# Shaping an antibody against a DUF4276 family protein

The starting design is an antibody Fv whose loops rest mainly on two helical stretches of its target, a DUF4276 family protein from Bacteroidota (possibly one domain of it).

Target: MGELKCVLLSDGSSDKVLLSVIKWVLDNHFPKQSFDCEYADFSFLRNPPNNGDVSNRIQKAKLLYNFDVVFYHRDAEDRDAGVLAQRTQEIQHQTPPEYQNCLVCVVPIKMMEAWLLIDEEAIKCAAGNRNYKDKLNLPSVQRLESIPNPKEVLHELLKTVKGPKGKLNVHEAVHLVADYIEDFSPLKNLAAFQAFEKATIECVEAILANKK

Starting design: VH: EVQLQQSGPELVQPGASVKISCKTSGYTFSQMAMHWVKQSHGKSLEWIGGILPGYDLISYKQSFKDKATLTVDKSSSTAYMELNSLTSEDSAVYYCATTMFAYWGQGTLVTVSA VL: DILLTQSPAILSVSPGERVSFSCRASQSVSNYLHWFQQRINGSPRLLIEYVSKLRSGIPSRFSGSGSGTDFTLTINSVESEDIADYYCQQNNFNSSTFGSGTKLEIK

The predicted pose of the binder on its target:
Amino acid sequence: MGELKCVLLSDGSSDKVLLSVIKWVLDNHFPKQSFDCEYADFSFLRNPPNNGDVSNRIQKAKLLYNFDVVFYHRDAEDRDAGVLAQRTQEIQHQTPPEYQNCLVCVVPIKMMEAWLLIDEEAIKCAAGNRNYKDKLNLPSVQRLESIPNPKEVLHELLKTVKGPKGKLNVHEAVHLVADYIEDFSPLKNLAAFQAFEKATIECVEAILANKK
Amino acid sequence: EVQLQQSGPELVQPGASVKISCKTSGYTFSQMAMHWVKQSHGKSLEWIGGILPGYDLISYKQSFKDKATLTVDKSSSTAYMELNSLTSEDSAVYYCATTMFAYWGQGTLVTVSA
Amino acid sequence: DILLTQSPAILSVSPGERVSFSCRASQSVSNYLHWFQQRINGSPRLLIEYVSKLRSGIPSRFSGSGSGTDFTLTINSVESEDIADYYCQQNNFNSSTFGSGTKLEIK
Repeated sequence: MGELKCVLLSDGSSDKVLLSVIKWVLDNHFPKQSFDCEYADFSFLRNPPNNGDVSNRIQKAKLLYNFDVVFYHRDAEDRDAGVLAQRTQEIQHQTPPEYQNCLVCVVPIKMMEAWLLIDEEAIKCAAGNRNYKDKLNLPSVQRLESIPNPKEVLHELLKTVKGPKGKLNVHEAVHLVADYIEDFSPLKNLAAFQAFEKATIECVEAILANKK
Repeated sequence: EVQLQQSGPELVQPGASVKISCKTSGYTFSQMAMHWVKQSHGKSLEWIGGILPGYDLISYKQSFKDKATLTVDKSSSTAYMELNSLTSEDSAVYYCATTMFAYWGQGTLVTVSA
Repeated sequence: DILLTQSPAILSVSPGERVSFSCRASQSVSNYLHWFQQRINGSPRLLIEYVSKLRSGIPSRFSGSGSGTDFTLTINSVESEDIADYYCQQNNFNSSTFGSGTKLEIK
């Protein structure tokens, strides 16, 4: 089979962190299939699509990246796990018919940073203090989807590991956490991750079946 | 164009079960939600539950989670709702509707006779 | 559980009049509030999504406004084809809720 091109789009802040998660899922479930995954960065356009303009953002991504699969990221709001299906439906509703067959919605509860709070060593490495002595107080996996602000929890852990005298580019450190995590399997217990994983498998299987 | 075709009217006895079908066309079945709605005679619309086939997500209104079972057959693009242990309170028109309730089926009348 | 209360239960107006339908939520639903029309013996039809976004094919005499807990559907000049029941609906949470409904009658 030839290489499949995947693109990641995200509402809100531009953050390619989920590429690591997406690549892990794709490689774990399709080890014989080659994937080329890119983040759709619209910041260089004169007239970029508005955040939340799903249709325009997908159309622009198709022109710029010519994808076989589009992953559309939207964080669940500060509501409980029950908003997962609702945010997914909103993206599906706003997706043009010609792209519905290649759409996978990625809706972390409550934010994508919850998916990064699974690897103490990755956090230590990303903060530039791999030998940090104290045990980090990571949330239990069972609580990840109930944390009010996972972004704040992750940022505080990174700053703690870096120490009071170190300067930390927190944005870059978050990206490094995702890069350093080798195993996202703890996330398989999360409702939002299960939904994303199932949709990914089904979408890619359908694409591969149609290419035969 | 998106079309939802429901199975025909049902006349059933108390205590029985009924399974209503909603066959869809004009969209990618796995990329849309399917919702089910109850409307008793002369009353408002009541959401029963919804299913997102591509995500294995099923949600029920609490009052219906022991009454209704939502399933899908992806190969035939058909959604199903089974209602169990029927009583006269279950007599209603039942609708299927797509993602965000943008498209609706024609309704299925279920009558539970004494 | 979100309760949507519509008032009045029945609106009786003459053709050409302006009419407004009220929907009040028991707690904020942000802008996740939608409006449906149901003609007699028909299925519901989506008129307006996200408070004020008119669906394709719906006449421009229909409009919506509001935010948070208080929402209004307006028909600027009622026509005989507008005889129907009207429902508001929220889906800001895991579950969906429909309002109690308002019946529009033409005198």

Numbering is sequential along each chain. Antibody residues are marked heavy or light; all others belong to the target.

Heavy CDR-H3 and the light chain face the helix carrying Gln86, Gln89 and His93. CDR-H2 reaches from that helix to Cys105 and the helix carrying Ala195 and Lys198, while CDR-H1 meets Gln100 and Asn101.

All structures and binding changes here are computed predictions, not observations. Each candidate is compared with the template, the best design so far.

## Heavy Ser30→Asn and Tyr55→Trp

Heavy Ser30 grazes Gln92 and Glu202. Heavy Tyr55 lies against Thr88, Cys105, Ala195 and Ala199 and hydrogen-bonds to the Cys105 backbone. Would you keep this candidate or drop it?

Result: Drop it; predicted binding suffers badly. No reliable pose emerges. Tryptophan may be too bulky for the site, though either substitution could be responsible.

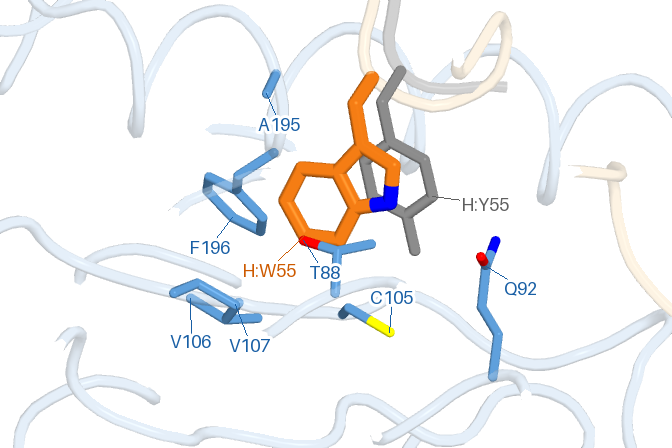
Heavy Tyr55→Trp, overlaid on the template's pose near Thr88, Cys105 and Ala195, with the old side chain gray, the new orange and target residues blue. Dashes in these pictures mark polar contacts in a single prediction; the description keeps to bonds found in a majority of the models.

## Heavy Met100→Ile, light Tyr32→Leu and Asn91→Lys

Heavy Met100 rests on Glu90 and His93, light Tyr32 on Glu90, and light Asn91 on Gln86. Would these substitutions make the binder better?

Result: Probably not; it looks far worse. The antibody cannot be placed with confidence. Branched isoleucine may fit less easily than flexible methionine, but all three changes disturb the same helix face.

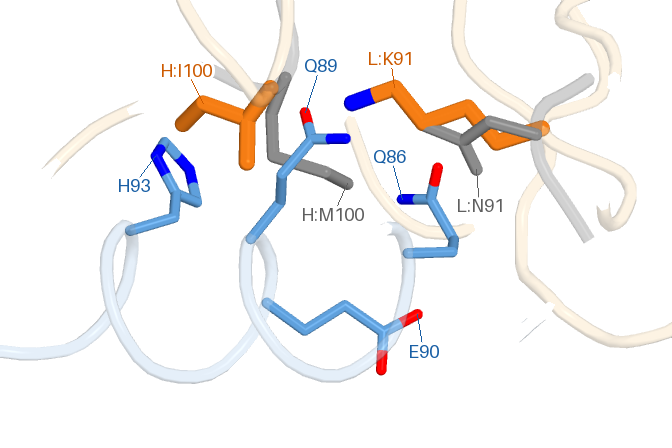
Heavy Met100→Ile and light Asn91→Lys, overlaid on the template's pose near Gln86, Glu90 and His93.

## Heavy Ser30→Gly and Tyr55→Leu

Heavy Ser30 only brushes the target, while heavy Tyr55 both packs and bonds to Cys105. What happens to affinity with glycine and leucine there?

Result: Predicted affinity falls sharply, and the pose is uncertain. Leucine is hydrophobic but has neither ring nor hydroxyl, and glycine may loosen CDR-H1.

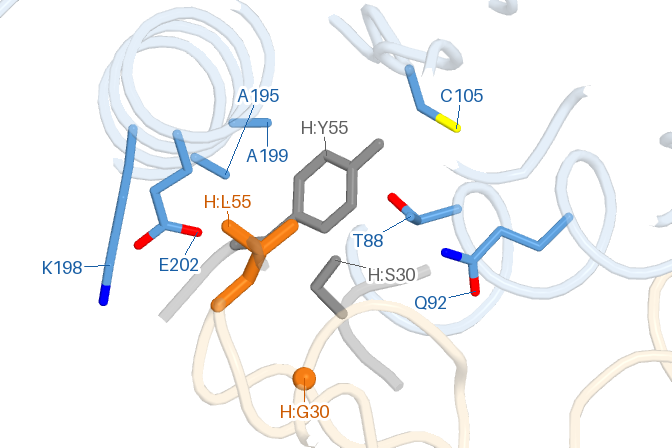
Heavy Tyr55→Leu and Ser30→Gly near Thr88, Cys105 and Glu202.

## Heavy Tyr55→Phe and Asp56→Glu, light Phe93→Met

Heavy Tyr55 bonds to Cys105, heavy Asp56 forms a salt bridge with Lys198, and light Phe93 skims Gly82 and Gln86. Keep or drop?

Result: Drop it; modelled binding is much weaker, with no trustworthy pose. Both ring and negative charge survive, which casts suspicion on the missing tyrosine hydroxyl without proving the case.

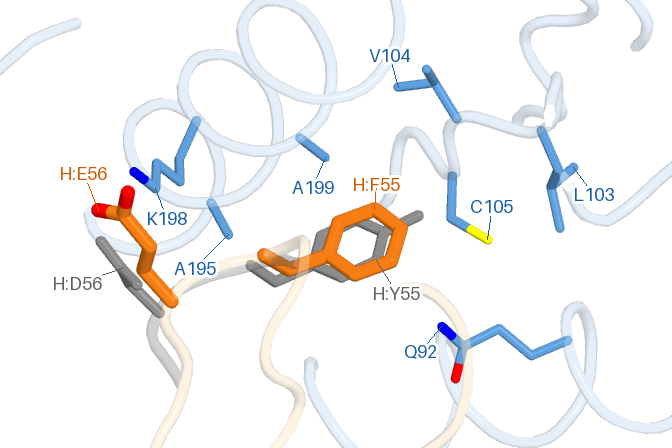
Heavy Tyr55→Phe and Asp56→Glu, overlaid on the template's pose near Cys105 and Lys198.

## Heavy Leu52→Phe and Ala102→Ser, light Phe93→Tyr

Heavy Leu52 sits against Ala85, Thr88 and Gln89. Heavy Ala102 just reaches His93, and light Phe93 skims Gly82 and Gln86. Is this a better binder?

Result: Probably not; it looks worse. Heavy Phe52 trades Ala85 for Gln92, heavy Ser102 makes no lasting contact, and light Tyr93 meets Glu90. The pose shifts: heavy Ser30 gains a bond to Glu202, but heavy Gln31 loses Gln92 and Gln100. The larger ring at heavy 52 may push the antibody out of register.

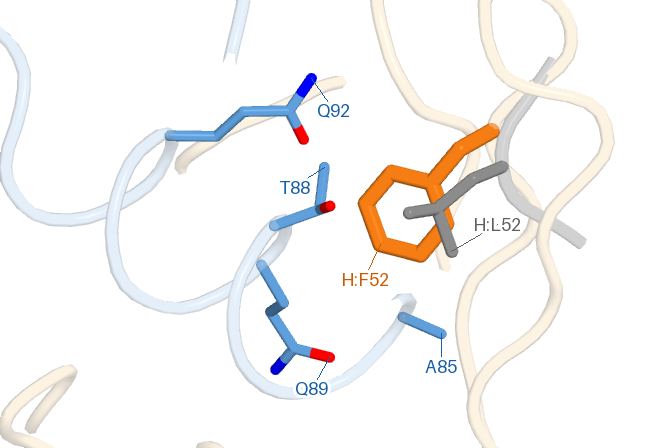
Heavy Leu52→Phe near Ala85, Thr88, Gln89 and Gln92.

## Heavy Tyr27→Trp, Pro53→Leu and Tyr55→Asn

Heavy Tyr27 lightly touches Gln100, heavy Pro53 grazes Glu202, and heavy Tyr55 lies against Cys105 and its neighbors. How does affinity respond?

Result: Computed affinity drops steeply, and no dependable pose is found. Asparagine can hydrogen-bond but lacks tyrosine's reach, and removing proline may reshape CDR-H2.

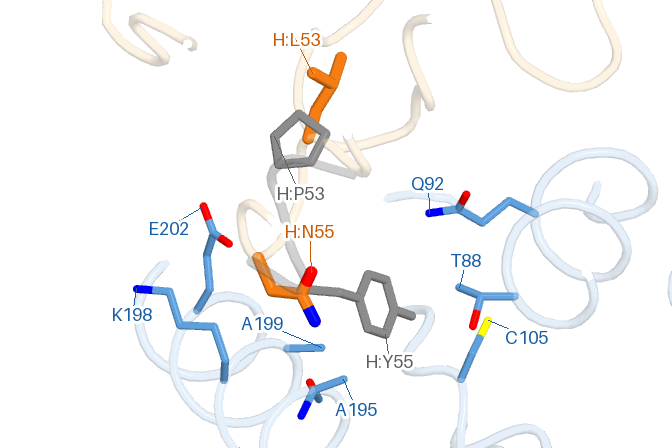
Heavy Tyr55→Asn and Pro53→Leu, overlaid on the template's pose near Cys105 and Glu202.

## Heavy Gly54→Ala, light Asn91→Ser and Asn94→Asp

Heavy Gly54 brushes Lys198, Ala199 and Glu202. Light Asn91 rests on Gln86, and light Asn94 on Gly82. Would you keep these substitutions?

Result: Keep them; predicted binding improves, and this becomes the template. Heavy Ala54 forms a backbone-to-backbone hydrogen bond with Ala199, perhaps because alanine steadies the loop. Light Ser91 makes only faint contact, and light Asp94 touches Gly82 and the like-charged Asp80. The gain comes despite that pairing and the loss of heavy Asp56's salt bridge.

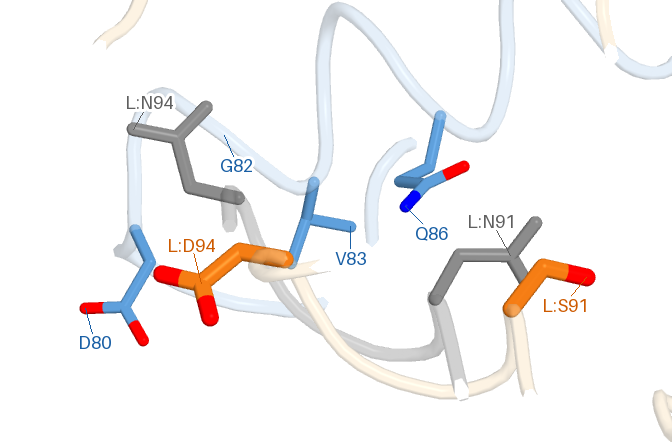
Light Asn94→Asp and Asn91→Ser near Asp80, Gly82 and Gln86.

## Heavy Pro53→Glu and Asp56→Tyr, light Asp94→Trp

Heavy Pro53 and Asp56 both skim Lys198, the proline also Glu202, while light Asp94 sits by Asp80 and Gly82. Would this improve the binder?

Result: Probably not; it looks much worse. Heavy Tyr56 leans on Lys198 and light Trp94 on Gly82, Ala85 and Gln86, but heavy Glu53 finds no stable partner. Heavy Leu52 loses Ala85 and Gln89, suggesting that added bulk or the missing proline unsettles central packing.

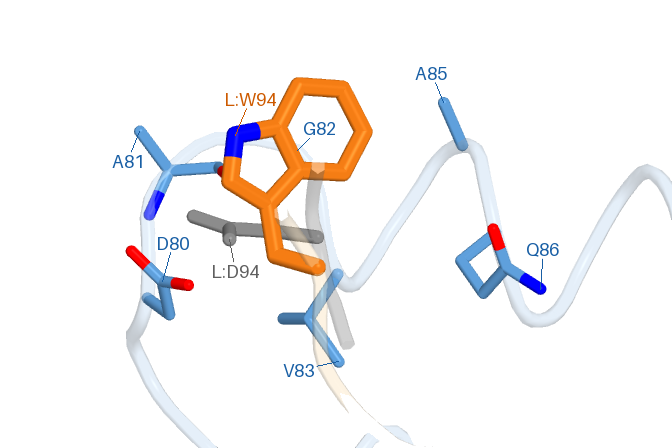
Light Asp94→Trp near Asp80, Gly82, Ala85 and Gln86.

## Heavy Tyr55→Met, light Tyr50→Gln and Asp94→Lys

Heavy Tyr55 bonds to Cys105, light Tyr50 grazes Glu90 and Gln94, and light Asp94 neighbors Asp80. What happens to affinity?

Result: Predicted affinity plunges, leaving no credible pose. Lysine ought to complement Asp80, but any benefit may be swamped by losing the ring and hydroxyl at heavy 55.

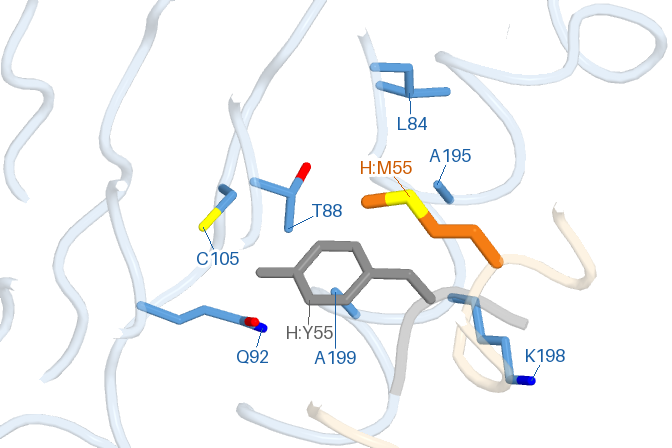
Heavy Tyr55→Met near Thr88, Cys105, Ala195 and Ala199.

## Heavy Leu52→Phe, Thr99→Leu and Met100→Leu

Heavy Leu52 contacts Ala85, Thr88 and Gln89; heavy Thr99 and Met100 both press on Gln89 and His93. Keep this candidate or drop it?

Result: Drop it; expected binding suffers greatly, and the placement is unreliable. All three positions surround Gln89, so crowding of that polar side chain is plausible.

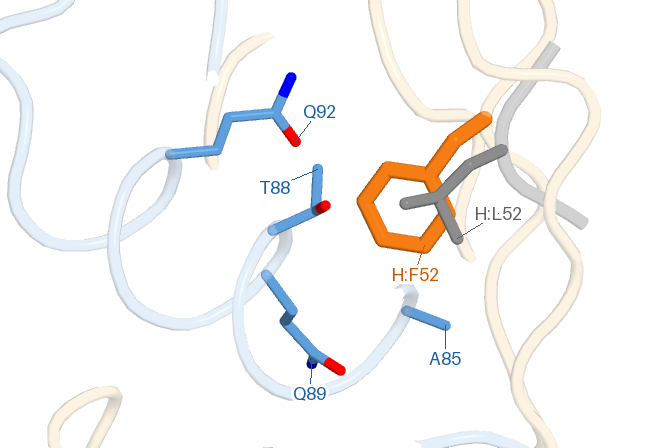
Heavy Leu52→Phe near Ala85, Thr88 and Gln89.

## Heavy Asp56→Ser, light Asn92→Arg and Asp94→Glu

Heavy Asp56 scarcely reaches Lys198, light Asn92 brushes Arg87, and light Asp94 lies against Asp80 and Gly82. Would these changes make a better binder?

Result: Probably, yes; this becomes the template. Heavy Ser56 hydrogen-bonds to Lys198, and light Arg92 bonds through its backbone to Arg87. Light Glu94 stays on Gly82, still near Asp80's charge. The new bonds may explain the gain better than charge matching does.

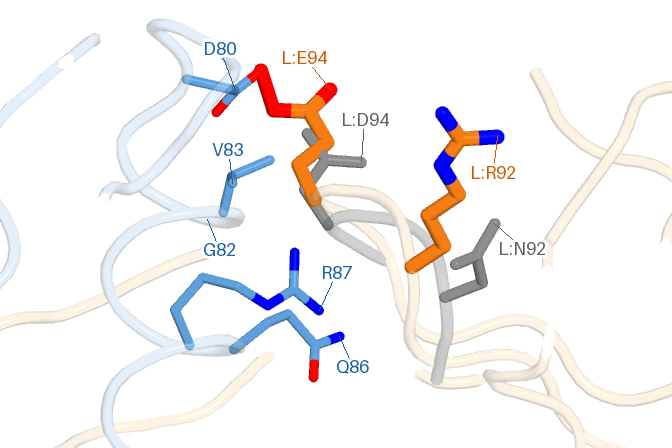
Light Asp94→Glu and Asn92→Arg near Asp80, Gly82 and Arg87.

## Heavy Gln31→Asn and Thr99→Leu, light Ser96→His

Heavy Gln31 bonds through its backbone to Gln92, heavy Thr99 rests on Gln89 and His93, and light Ser96 hydrogen-bonds to Gln86. Where does affinity go?

Result: Modelled affinity falls a long way. Heavy Asn31 keeps its bond, but heavy Leu99 loses steady contact and light His96 turns to His93. The pose shifts, breaking backbone bonds from heavy Met100 to Gln89 and from light Ser91 and Arg92 to Arg87. Leucine and histidine may be too large for these close quarters.

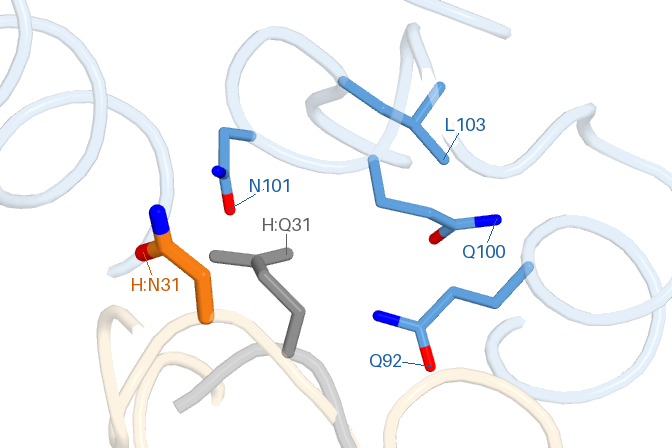
Heavy Gln31→Asn near Gln92, Gln100 and Asn101.

## Heavy Tyr55→Ala and light Ser91→Asn

Heavy Tyr55 packs between the helices and bonds to Cys105; light Ser91 bonds through its backbone to Arg87. Would you keep this pair?

Result: Drop it; predicted binding is far poorer, with no convincing pose. The starting design docks with light Asn91, so the space vacated by tyrosine is the likelier cause.

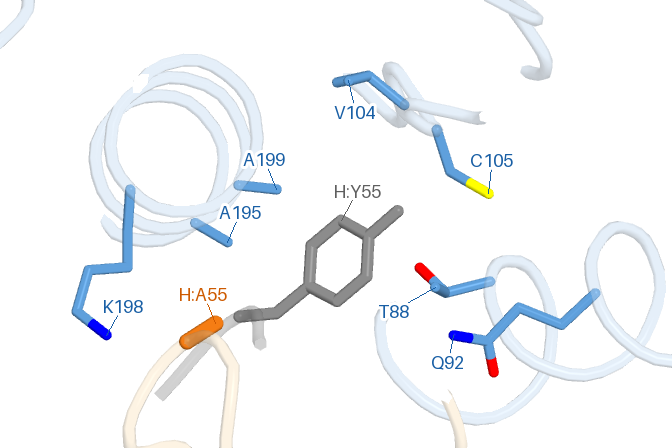
Heavy Tyr55→Ala, overlaid on the template's pose near Thr88, Cys105 and Ala195.

## Heavy Gln31→Glu, Ala54→Gly and Met100→Leu

Heavy Gln31 bonds to Gln92, and heavy Ala54 now only skims Lys198, Ala199 and Glu202. Heavy Met100 lies along Gln89, Glu90 and His93, its backbone bonded to Gln89. Does the binder get better?

Result: Probably not; it looks far worse, and its pose is unresolved. Methionine again gives way to a branched residue, but the new charge or more flexible glycine could also contribute.

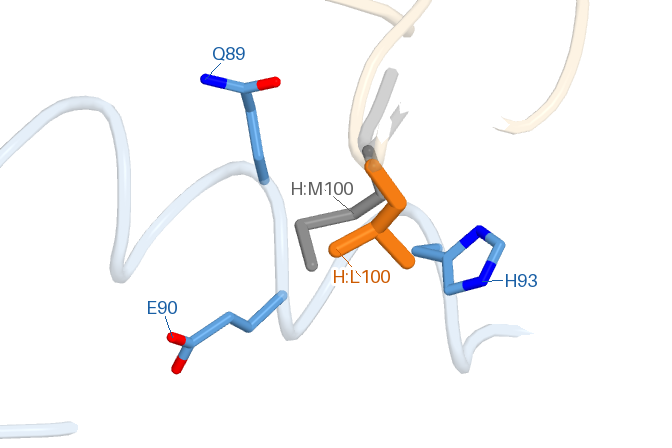
Heavy Met100→Leu, overlaid on the template's pose near Gln89, Glu90 and His93.

## Heavy Ser30→Leu and Thr99→Asn

Heavy Ser30 has no lasting target contact here, while heavy Thr99 rests on Gln89 and His93. What happens to affinity?

Result: Predicted affinity rises, and this becomes the template. Heavy Leu30 settles against Asn101, Glu202 and Cys203, and heavy Asn99 hydrogen-bonds to the Gln89 backbone. Heavy Phe29 gains Glu202 and heavy Gln31 gains Gln100, although backbone bonds from heavy Gln31 and Met100 disappear. Leucine may cover unused surface while asparagine satisfies a polar group; their shares cannot be separated.

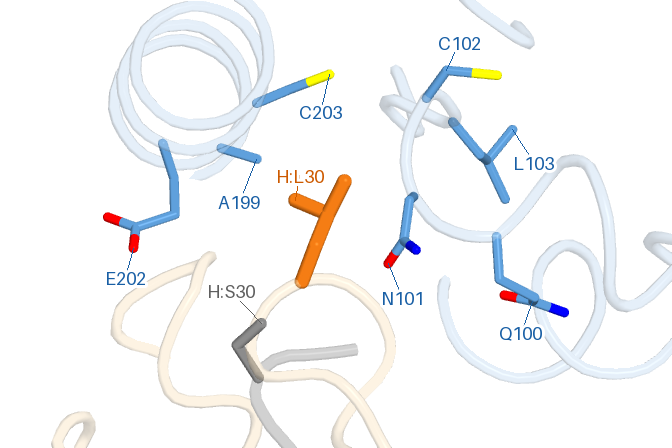
Heavy Ser30→Leu near Asn101, Glu202 and Cys203.

## Heavy Leu57→Tyr and Asn99→Glu, light Arg92→Glu

Heavy Leu57 nestles against Leu84, Ala85 and Ala195, heavy Asn99 bonds to Gln89, and light Arg92 grazes Val83 and Arg87. Keep or drop?

Result: Drop it; computed binding weakens greatly. Heavy Tyr57 bonds to the Ala81 and Gly82 backbone but leaves Leu84 and Ala195. Heavy Glu99 loses the Gln89 bond, light Glu92 remains marginal, and heavy Leu30 slips off Asn101 and Cys203. The new polar contacts apparently cannot repay these losses.

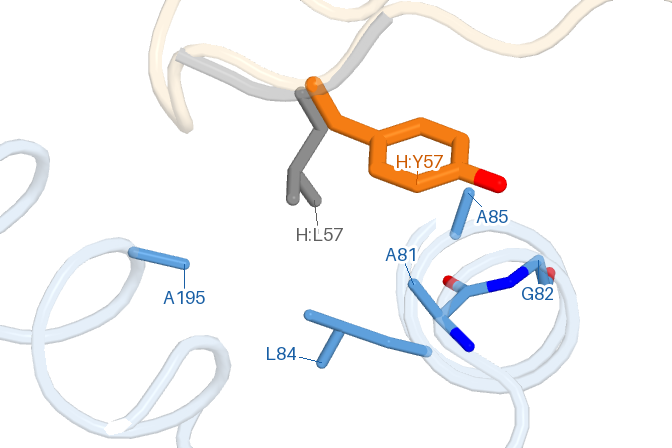
Heavy Leu57→Tyr near Ala81, Gly82, Leu84 and Ala195.

## Heavy Leu52→Trp and Ser59→Ala, light Glu49→Asp

Heavy Leu52 sits on Thr88 and Gln89, heavy Ser59 has no regular contact, and light Glu49 hydrogen-bonds to His93. Would this make the binder better?

Result: Probably not; it looks much worse. Light Asp49 keeps its bond and heavy Ala59 stays clear, but heavy Trp52 contacts only Ala85. Heavy Ala33 and Asn99 lose their packing and bond, respectively, with Gln89, though heavy Met100 regains it. A large ring again seems ill-suited here.

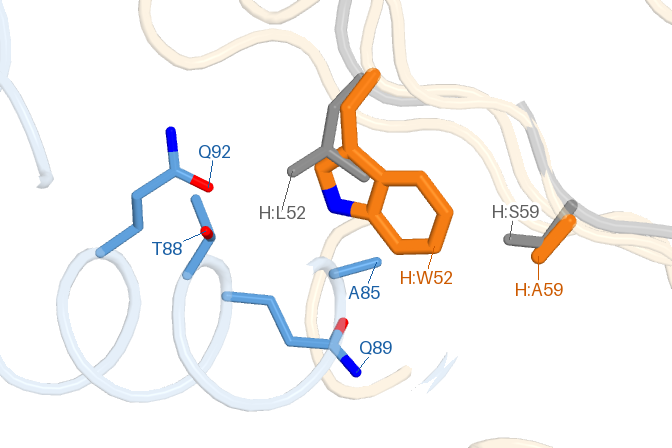
Heavy Leu52→Trp and Ser59→Ala near Ala85, Thr88 and Gln89.

## What this target wants

The best design carries heavy Ser30→Leu, Gly54→Ala, Asp56→Ser and Thr99→Asn with light Asn91→Ser, Asn92→Arg and Asn94→Glu. It is predicted to bind far better than the start, with a confidently modelled interface.

Final design: VH: EVQLQQSGPELVQPGASVKISCKTSGYTFLQMAMHWVKQSHGKSLEWIGGILPAYSLISYKQSFKDKATLTVDKSSSTAYMELNSLTSEDSAVYYCATNMFAYWGQGTLVTVSA VL: DILLTQSPAILSVSPGERVSFSCRASQSVSNYLHWFQQRINGSPRLLIEYVSKLRSGIPSRFSGSGSGTDFTLTINSVESEDIADYYCQQSRFESSTFGSGTKLEIK

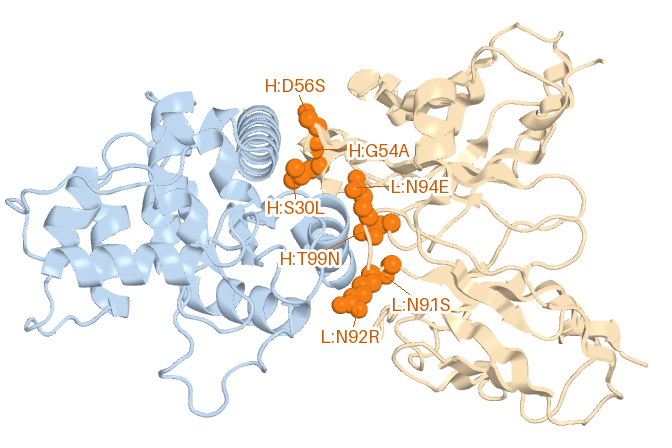
The final complex, with the target pale blue, the binder pale orange and side chains differing from the start as orange spheres.

The predictions favor tyrosine at heavy 55, packed among Thr88, Ala195 and Ala199 and bonded to Cys105. Every candidate replacing it fares far worse, though none changes it alone. Around it they favor leucines at heavy 30, 52 and 57, alanine at heavy 54, and heavy Lys74 paired with Glu202.

Along the polar helix they favor well-placed hydrogen bonds: heavy His35 and Asn99 to Gln89, light Ser96 and the light Phe93 backbone to Gln86, and light Glu49 to His93, with flexible heavy Met100 alongside. Heavy Thr28 holds Asn101. Heavy 56 and light 91, 92 and 94 are not prominent in the final interface, so their preferences are less certain.

With the caution that substitutions come in groups, the predictions argue against large rings at heavy 52 and 57, leucine or glutamate at heavy 99, branched residues at heavy 100, and removing heavy Pro53.